# Side-chain replacements in a nanobody modelled against FimH

Target, fimbrial protein FimH from Pseudomonadota: MRLRNILLTGLLLLVSATGHAQTCNDRMRATTPDSRFELSGDEVKDLQTGLVWQRCSVGQQWDGTTCTGSATTHTWPAALALATGNWRLPNIKELASIVETACHSPAINLAMFPNTASGSYWSSSPDVGYSYNAWYVYFYYGEDGTVSKHYDLYVRLVRGGQ

Starting nanobody (VHH): QVQLQESGGGLVQPGGSLRLSCIASGRTPIIYAIGWFRQVPGKERTFVSGIRWKTGRTYYVNSVKGRFTISRDRAKNTVYLQMNSLKPEDTAVYYCAALDVLIGDLYWGQGTQVTVSS

Predicted complex (target, then binder):
């Protein structure tokens, strides 16, 4: 059996099994295991990249244990303007680095990033080839792509890095 | 508001054919995938077939492979399910579902009845 057929068959089954619960494949090595991260309240340090992330999506609130409330969506210019202090919109490479390839809906470590939406999150990276678009990560399956800057997507802020 | 509208269901004899359509209207989302699910009374909805909108890649549950063909018309925001060699066990309410890229919502149609009577 070809590997591509197995993976794509799994995608169809994952779509059909979509509810509200995350689905993870125990046979895959996690790309974002808990041991990669160091928690500090509402922040999480990624020890592999040196980046520090907000655990909650913009619009949610840290209650001491988890992220509560509904994440908000923003146009790309509005998402860029959410930068405050050292917090900023991640570039596409940084945002993709927190994708958990063993899971979907969402494709992220929910213990580190509670209540992450299974939708698209903006990166700060414009589409160089088409100026109306910018890059996002679709956390339903952990895929990246581009879409018009006027669409409203979710936001997770980051600090640090080079 | 996104709406999915199924059509093309009906009563057919074993070995017969039907063609289902699903039209997306209203506020048009950016679609990741559209597919068909079916439900027999007293049981959960189960996946039948799907199509990845951007690439056109198609997927089928084993029980319909070779008999059912999913296709799309991107200009009309429409997905078709051609159902051939129908069997009594294909009798169900068929639902169209769409997964959007933006917020990751799964949208459902109201369903269309397919009855294969022997």
């Amino acid at each position: 059996m070809r590997l591509r057929n197995i993976l794509l068959t799994g995608l169809l089954l994952l779509v059909s099994a979509t509810g509200h619960a995350q689905t993870c494949n125990d046979r895959m090595r996690a790309t974002t295991p808990d041991s990669r991260f160091e928690l500090s309240g509402d922040e999480v340090k990624d020890l592999q990249t040196g980046l520090v992330w907000q655990r909650c999506s913009v619009g949610q609130q840290w209650d001491g244990t988890t992220c509560t409330g509904s994440a908000t969506t923003h146009t790309w210019p509005a998402a860029l303007a959410l930068a405050t202090g050292n917090w900023r919109l991640p570039n596409i490479k940084e945002l993709a680095s927190i994708v958990e390839t063993a899971c979907h809906s969402p494709a992220i470590n929910l213990a580190m990033f509670p209540n992450t939406a299974s939708g698209s999150y903006w990166s700060s990276s414009p589409d160089v080839g088409y100026s109306y678009n910018a890059w996002y990560v679709y956390f339903y399956y952990g895929e990246d792509g581009t879409v018009s800057k006027h669409y409203d997507l979710y936001v997770r802020l980051v600090r640090g890095g080079q | 508001q996104v709406q999915l509208q199924e059509s093309g269901g009906g009563l057919v004899q074993p070995g017969g054919s039907l063609r289902l359509s699903c039209i997306a209207s209203g506020r048009t989302p950016i679609i990741y995938a559209i597919g068909w699910f079916r439900q027999v009374p007293g049981k959960e909805r189960t996946f039948v077939s799907g199509i990845r909108w951007k690439t056109g890649r198609t997927y089928y549950v084993n029980s319909v492979k070779g008999r059912f063909t999913i296709s799309r018309d991107r200009a009309k925001n429409t997905v078709y399910l051609q159902m051939n060699s129908l069997k009594p066990e294909d009798t169900a309410v068929y639902y169209c579902a769409a997964l959007d890229v933006l917020i990751g919502d799964l949208y459902w149609g109201q369903g269309t009845q397919v009855t294969v009577s022997s």

Residues were numbered sequentially along each chain, without an antibody numbering scheme. All structures and outcomes described here were computed, and none was measured.

The site on FimH included strand residues Gly119, Ser120, Tyr138, Glu143 and Val147, loops bearing Tyr140, Tyr141, Tyr151 and Tyr154, and a largely hydrophobic stretch from Gly10 to Gly19. In the starting model, the binder's CDR3 residues Leu99 to Ile103 lay along the tyrosine-rich surface, with their backbone hydrogen-bonded to target Ser120 and Tyr138. Binder Tyr32 and Arg52 engaged target Glu143.

Each candidate was made from, and compared with, the best design so far, termed the current lead. All replacements were in the binder.

## Candidate 1: p.Tyr59Gly and p.Gly104Ser

In predicted binding, the variant combining p.Tyr59Gly and p.Gly104Ser was severely impaired. Tyr59 in CDR2 had packed against target Leu12, while Gly104 in CDR3 had grazed target Ser118, Gly119, Tyr138 and Tyr140. The variant could not be placed reliably on FimH. Losing an aromatic ring or crowding the CDR3 loop could have been responsible, but this candidate did not separate the two.

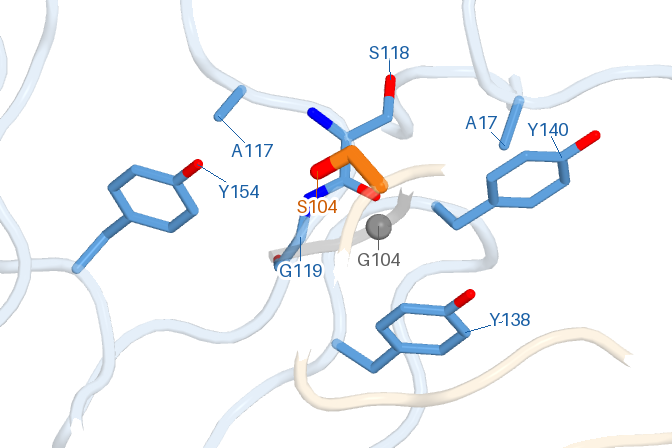
The p.Gly104Ser replacement near target Ser118, Gly119, Tyr138 and Tyr140, with the old side chain in gray, the new one in orange and target residues in blue. These views use one predicted model apiece and draw its polar contacts as dashes; the text follows the consensus of the predictions, so the two can differ.

## Candidate 2: p.Gly50Asp

The effect of p.Gly50Asp was to reduce predicted binding sharply. Gly50 in CDR2 had no persistent target contact, so lost contacts did not explain why the model became uncertain. A charged side chain may have been hard to accommodate where there had been only a hydrogen atom.

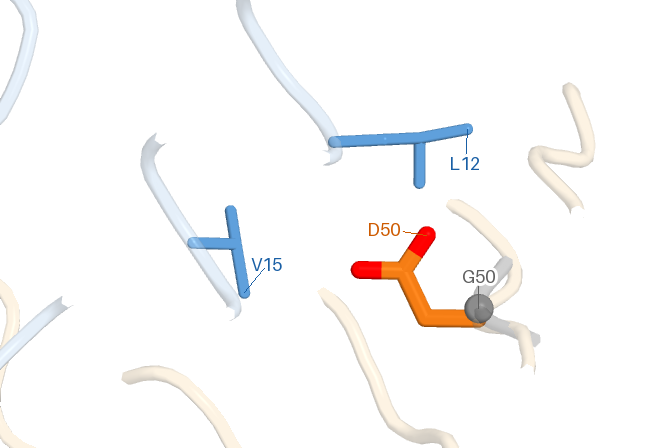
The p.Gly50Asp variant superimposed on the earlier design's pose, with target Leu12 and Val15.

## Candidate 3: p.Ile103Pro

The p.Ile103Pro variant was expected to bind far less tightly than the current lead. Ile103 in CDR3 had packed against target Tyr154, whereas proline gave no dependable binding arrangement. Proline restricts the backbone and lacks an amide hydrogen, which may have disturbed the adjoining segment that paired with target Ser120.

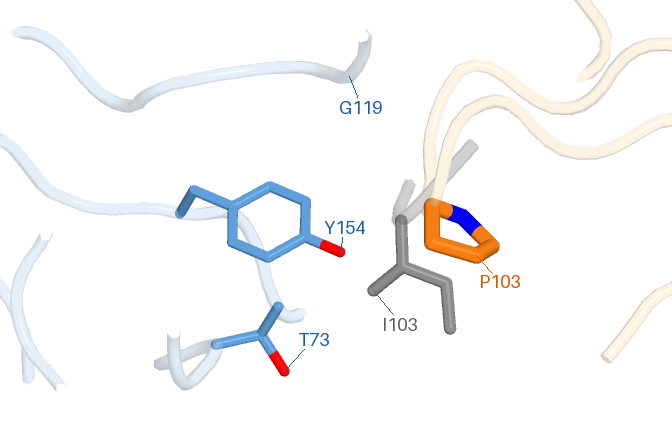
The p.Ile103Pro replacement, with target Thr73, Gly119 and Tyr154.

## Candidate 4: p.Leu99Arg

Predicted binding was impaired in the p.Leu99Arg variant. Leu99 in CDR3 had rested against target Tyr140 and Tyr141. Arginine retained Tyr140, added a hydrogen bond to it, packed against target Leu14 and hydrogen-bonded to the backbone of Leu13 and Val15. The binder shifted, bringing its Ala33, Phe47 and Tyr59 into new contacts with the same hydrophobic stretch. These additions apparently did not compensate for placing a charge in nonpolar surroundings.

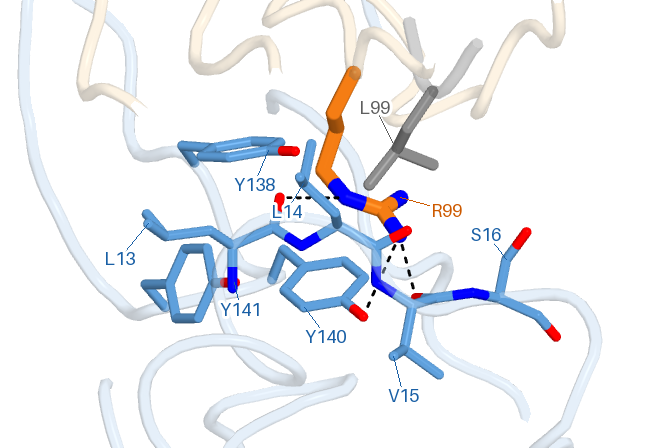
The p.Leu99Arg replacement, with target Leu13, Leu14, Val15, Tyr140 and Tyr141.

## Candidate 5: p.Tyr32Trp

Introducing p.Tyr32Trp greatly reduced predicted binding. Tyr32 in CDR1 had packed against target Tyr138, Tyr141 and Glu143 and hydrogen-bonded to that glutamate. With tryptophan, the complex could not be modelled with confidence. The indole is bulkier and lacks the phenolic hydroxyl, so aromatic character alone seemed insufficient here.

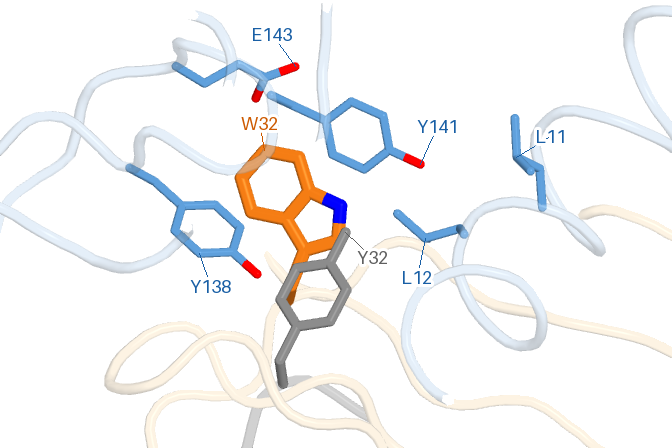
The p.Tyr32Trp replacement, with target Tyr138, Tyr141 and Glu143.

## Candidate 6: p.Val101Trp

The p.Val101Trp variant was expected to bind more tightly than the current lead. Val101 in CDR3 had packed against target Tyr136 and made a backbone hydrogen bond to Ser120. Tryptophan preserved both and also reached target Tyr138, Val147 and Tyr151. Its broad ring probably covered a hydrophobic surface that valine was too small to span. This candidate became the current lead.

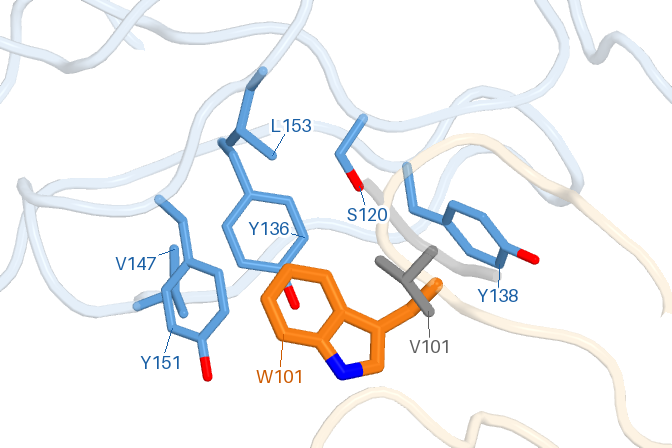
The p.Val101Trp replacement, with target Ser120, Tyr136, Tyr138, Val147 and Tyr151.

## Candidate 7: p.Gly104Ser

In terms of predicted binding, p.Gly104Ser on its own was strongly detrimental. Where glycine had only brushed the target, serine hydrogen-bonded to Tyr138 and the backbone of Ser118. The binder shifted, and its Arg27 met target Tyr151. The new bonds may have come at the cost of the close approach or backbone conformation that glycine permitted. This replacement might therefore have sufficed to impair candidate 1, leaving the effect of p.Tyr59Gly unresolved.

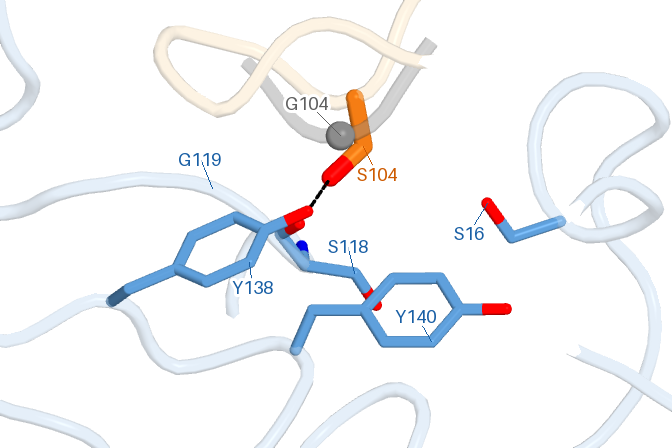
The p.Gly104Ser replacement, with target Ser118, Gly119, Tyr138 and Tyr140.

## Candidate 8: p.Ile30Thr

The consequence of p.Ile30Thr was a large fall in predicted binding. In the current lead, Ile30 in CDR1 made only marginal contact with target Tyr151, as did the threonine replacing it. However, the binder moved and its Trp101 lost contact with Tyr151. Isoleucine may have supported that packing indirectly, since its own contacts did not explain the size of the effect.

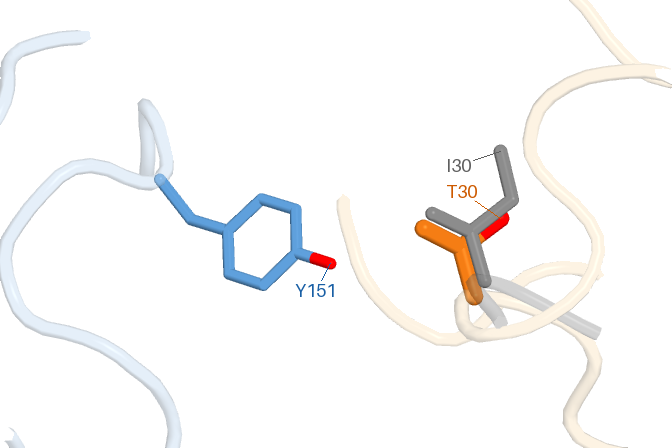
The p.Ile30Thr replacement, with target Tyr151.

## Candidate 9: p.Tyr32Leu and p.Leu102Tyr

Together, p.Tyr32Leu and p.Leu102Tyr gave a variant expected to bind much less tightly than the current lead. No reliable arrangement on the target emerged. Leucine at position 32 could not reproduce the side-chain hydrogen bond to target Glu143, while tyrosine added bulk where Leu102 in CDR3 had packed against target Tyr151 and Leu153. The result was consistent with a need for Tyr32, although neither replacement was tested alone.

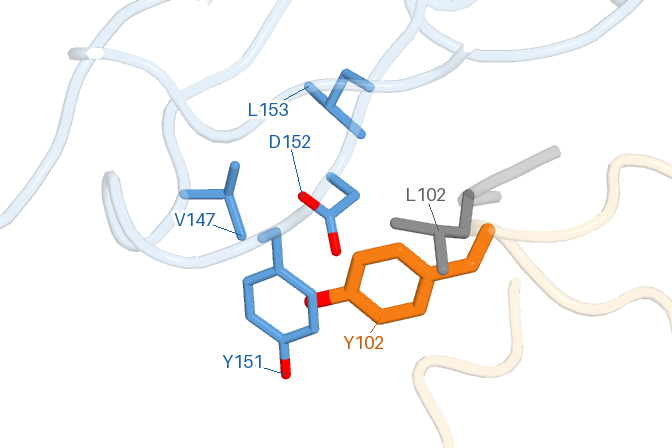
The p.Leu102Tyr replacement, with the variant superimposed on the earlier design's pose beside target Val147, Tyr151, Asp152 and Leu153.

## Candidate 10: p.Pro29Asp and p.Leu102Gln

Predicted binding was improved in the variant carrying p.Pro29Asp and p.Leu102Gln. Pro29 in CDR1 had scarcely reached target Tyr151, whereas aspartate hydrogen-bonded to it. Gln102 kept the backbone pairing with target Ser120 and exchanged leucine's packing on Tyr151 and Leu153 for a hydrogen bond to the backbone of Asp152. Both polar groups thus found partners, but their contributions could not be separated. Both replacements were carried forward in the new lead.

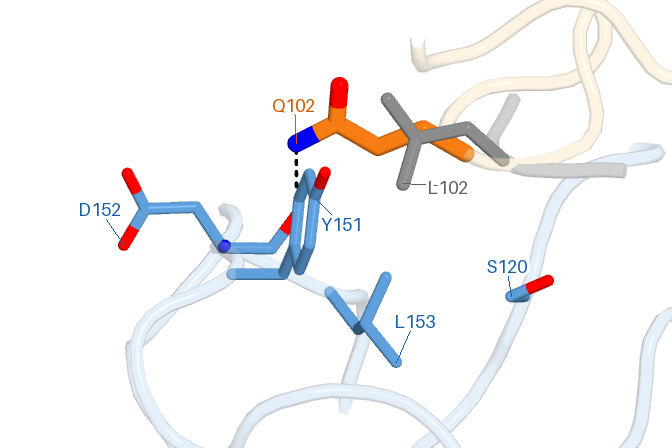
The p.Leu102Gln replacement, with target Ser120, Tyr151, Asp152 and Leu153.

## Candidate 11: p.Ile103Thr

What p.Ile103Thr did was to weaken predicted binding substantially. Threonine gained a backbone hydrogen bond with target Gly119 but gave up isoleucine's packing against Tyr154. As the binder shifted, its Leu106 met target Ala17, Phe47 left target Leu13, and Arg52 lost its salt bridge with target Glu143. The smaller, more polar side chain probably could not hold CDR3 against Tyr154.

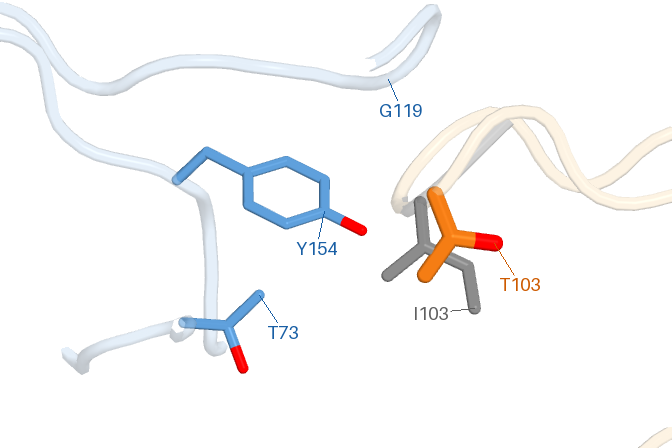
The p.Ile103Thr replacement, with target Thr73, Gly119 and Tyr154.

## Candidate 12: p.Leu106Gly

The p.Leu106Gly variant was expected to bind about as tightly as the current lead. Leu106 in CDR3 had packed against target Val15, which glycine only skimmed. The binder shifted, and its framework residue Phe37 gained contact with target Leu14, possibly offsetting the loss. The replacement was not retained.

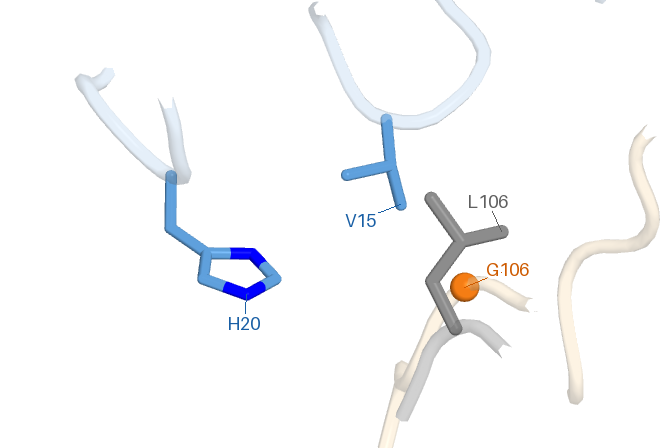
The p.Leu106Gly replacement, with target Val15 and His20.

## Candidate 13: p.Arg52Lys

Predicted binding was essentially unchanged in the p.Arg52Lys variant. Arg52 in CDR2 had formed a salt bridge with target Glu143, whereas the shorter lysine kept the charge but hardly contacted the glutamate. The bridge therefore appeared to contribute little, perhaps because ion pairs must compete with water. The current lead kept arginine.

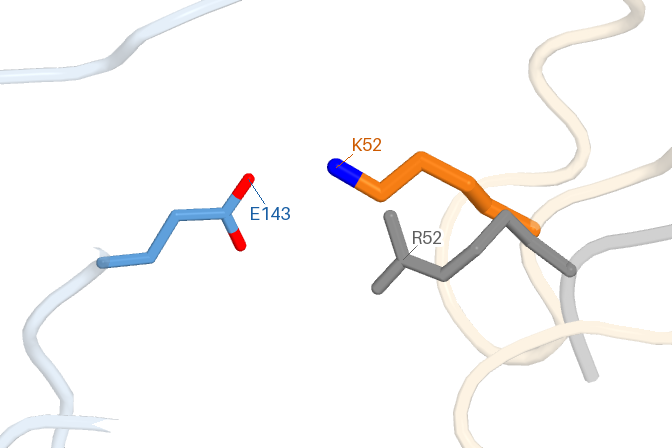
The p.Arg52Lys replacement, with target Glu143.

## Candidate 14: p.Ile103Tyr

The effect of p.Ile103Tyr was to strengthen predicted binding. Tyrosine maintained the packing against target Tyr154, extended it to Thr73 and gained a backbone hydrogen bond with Gly119. Elsewhere, binder Arg45 met target Ala17, Tyr59 replaced Phe47 against target Leu12, and the Arg52 salt bridge was lost. Threonine had also gained the Gly119 bond and lost the bridge, so the opposite outcomes pointed to side-chain packing as the likely difference. This candidate became the current lead.

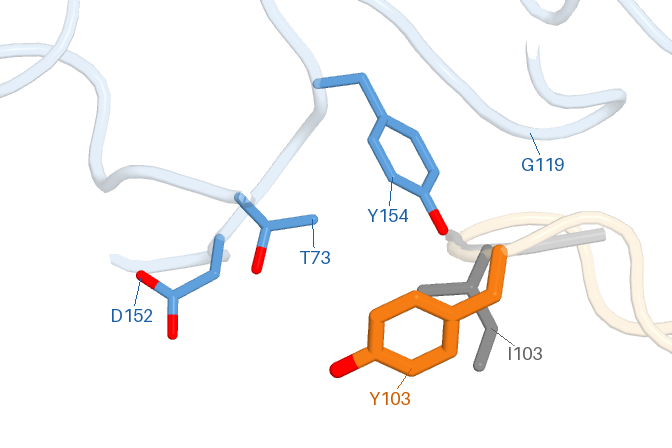
The p.Ile103Tyr replacement, with target Thr73, Gly119, Asp152 and Tyr154.

## Candidate 15: p.Leu99Glu

The p.Leu99Glu variant was expected to bind far less tightly than the current lead. Leucine had packed against target Tyr140, whereas glutamate contacted Leu13, Tyr140 and Tyr141 and hydrogen-bonded to Tyr138 and Tyr141. However, binder Tyr59 lost target Leu12, and Tyr103 lost its backbone bond with target Gly119. Since arginine had also been unfavorable, the cost of burying either charge here plausibly outweighed the new hydrogen bonds.

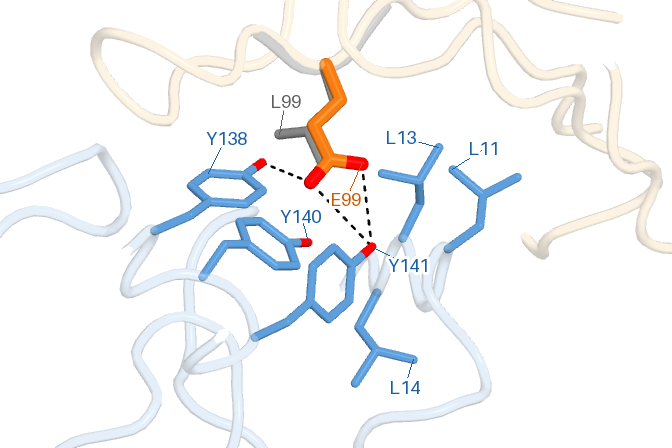
The p.Leu99Glu replacement, with target Leu13, Tyr138, Tyr140 and Tyr141.

## Final design and features favored by the predictions

Candidate 14 was the best design overall, carrying p.Pro29Asp, p.Val101Trp, p.Leu102Gln and p.Ile103Tyr. Its interface was modelled confidently, and its predicted binding was far better than that of the starting nanobody.

Final nanobody: QVQLQESGGGLVQPGGSLRLSCIASGRTDIIYAIGWFRQVPGKERTFVSGIRWKTGRTYYVNSVKGRFTISRDRAKNTVYLQMNSLKPEDTAVYYCAALDWQYGDLYWGQGTQVTVSS

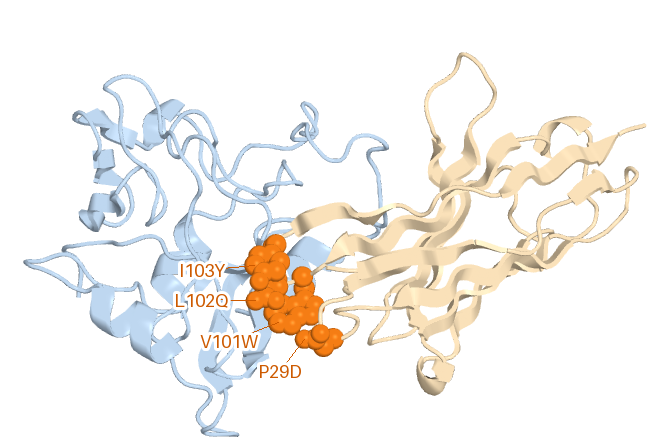
The final complex, with the target in pale blue, the binder in pale orange and side chains that differ from the start as orange spheres.

The predictions favored a CDR3 backbone hydrogen-bonded to target Gly119, Ser120 and Tyr138, with large aromatic side chains at binder positions 101 and 103. Trp101 covered target Tyr138, Val147 and Tyr151, while Tyr103 lay against Thr73 and Tyr154. Nonpolar leucine suited position 99, and tyrosine suited position 32 beside target Glu143. Polar Asp29 and Gln102 were favored as a pair, bonding to target Tyr151 and the Asp152 backbone. Binder Leu106 and the Arg52 salt bridge appeared dispensable.

The models argued against charge at position 99, tryptophan at 32, threonine at 30, proline or threonine at 103, and replacing Gly50 with aspartate or Gly104 with serine. Added hydrogen bonds were generally not enough to improve predicted binding when the surrounding fit was disturbed.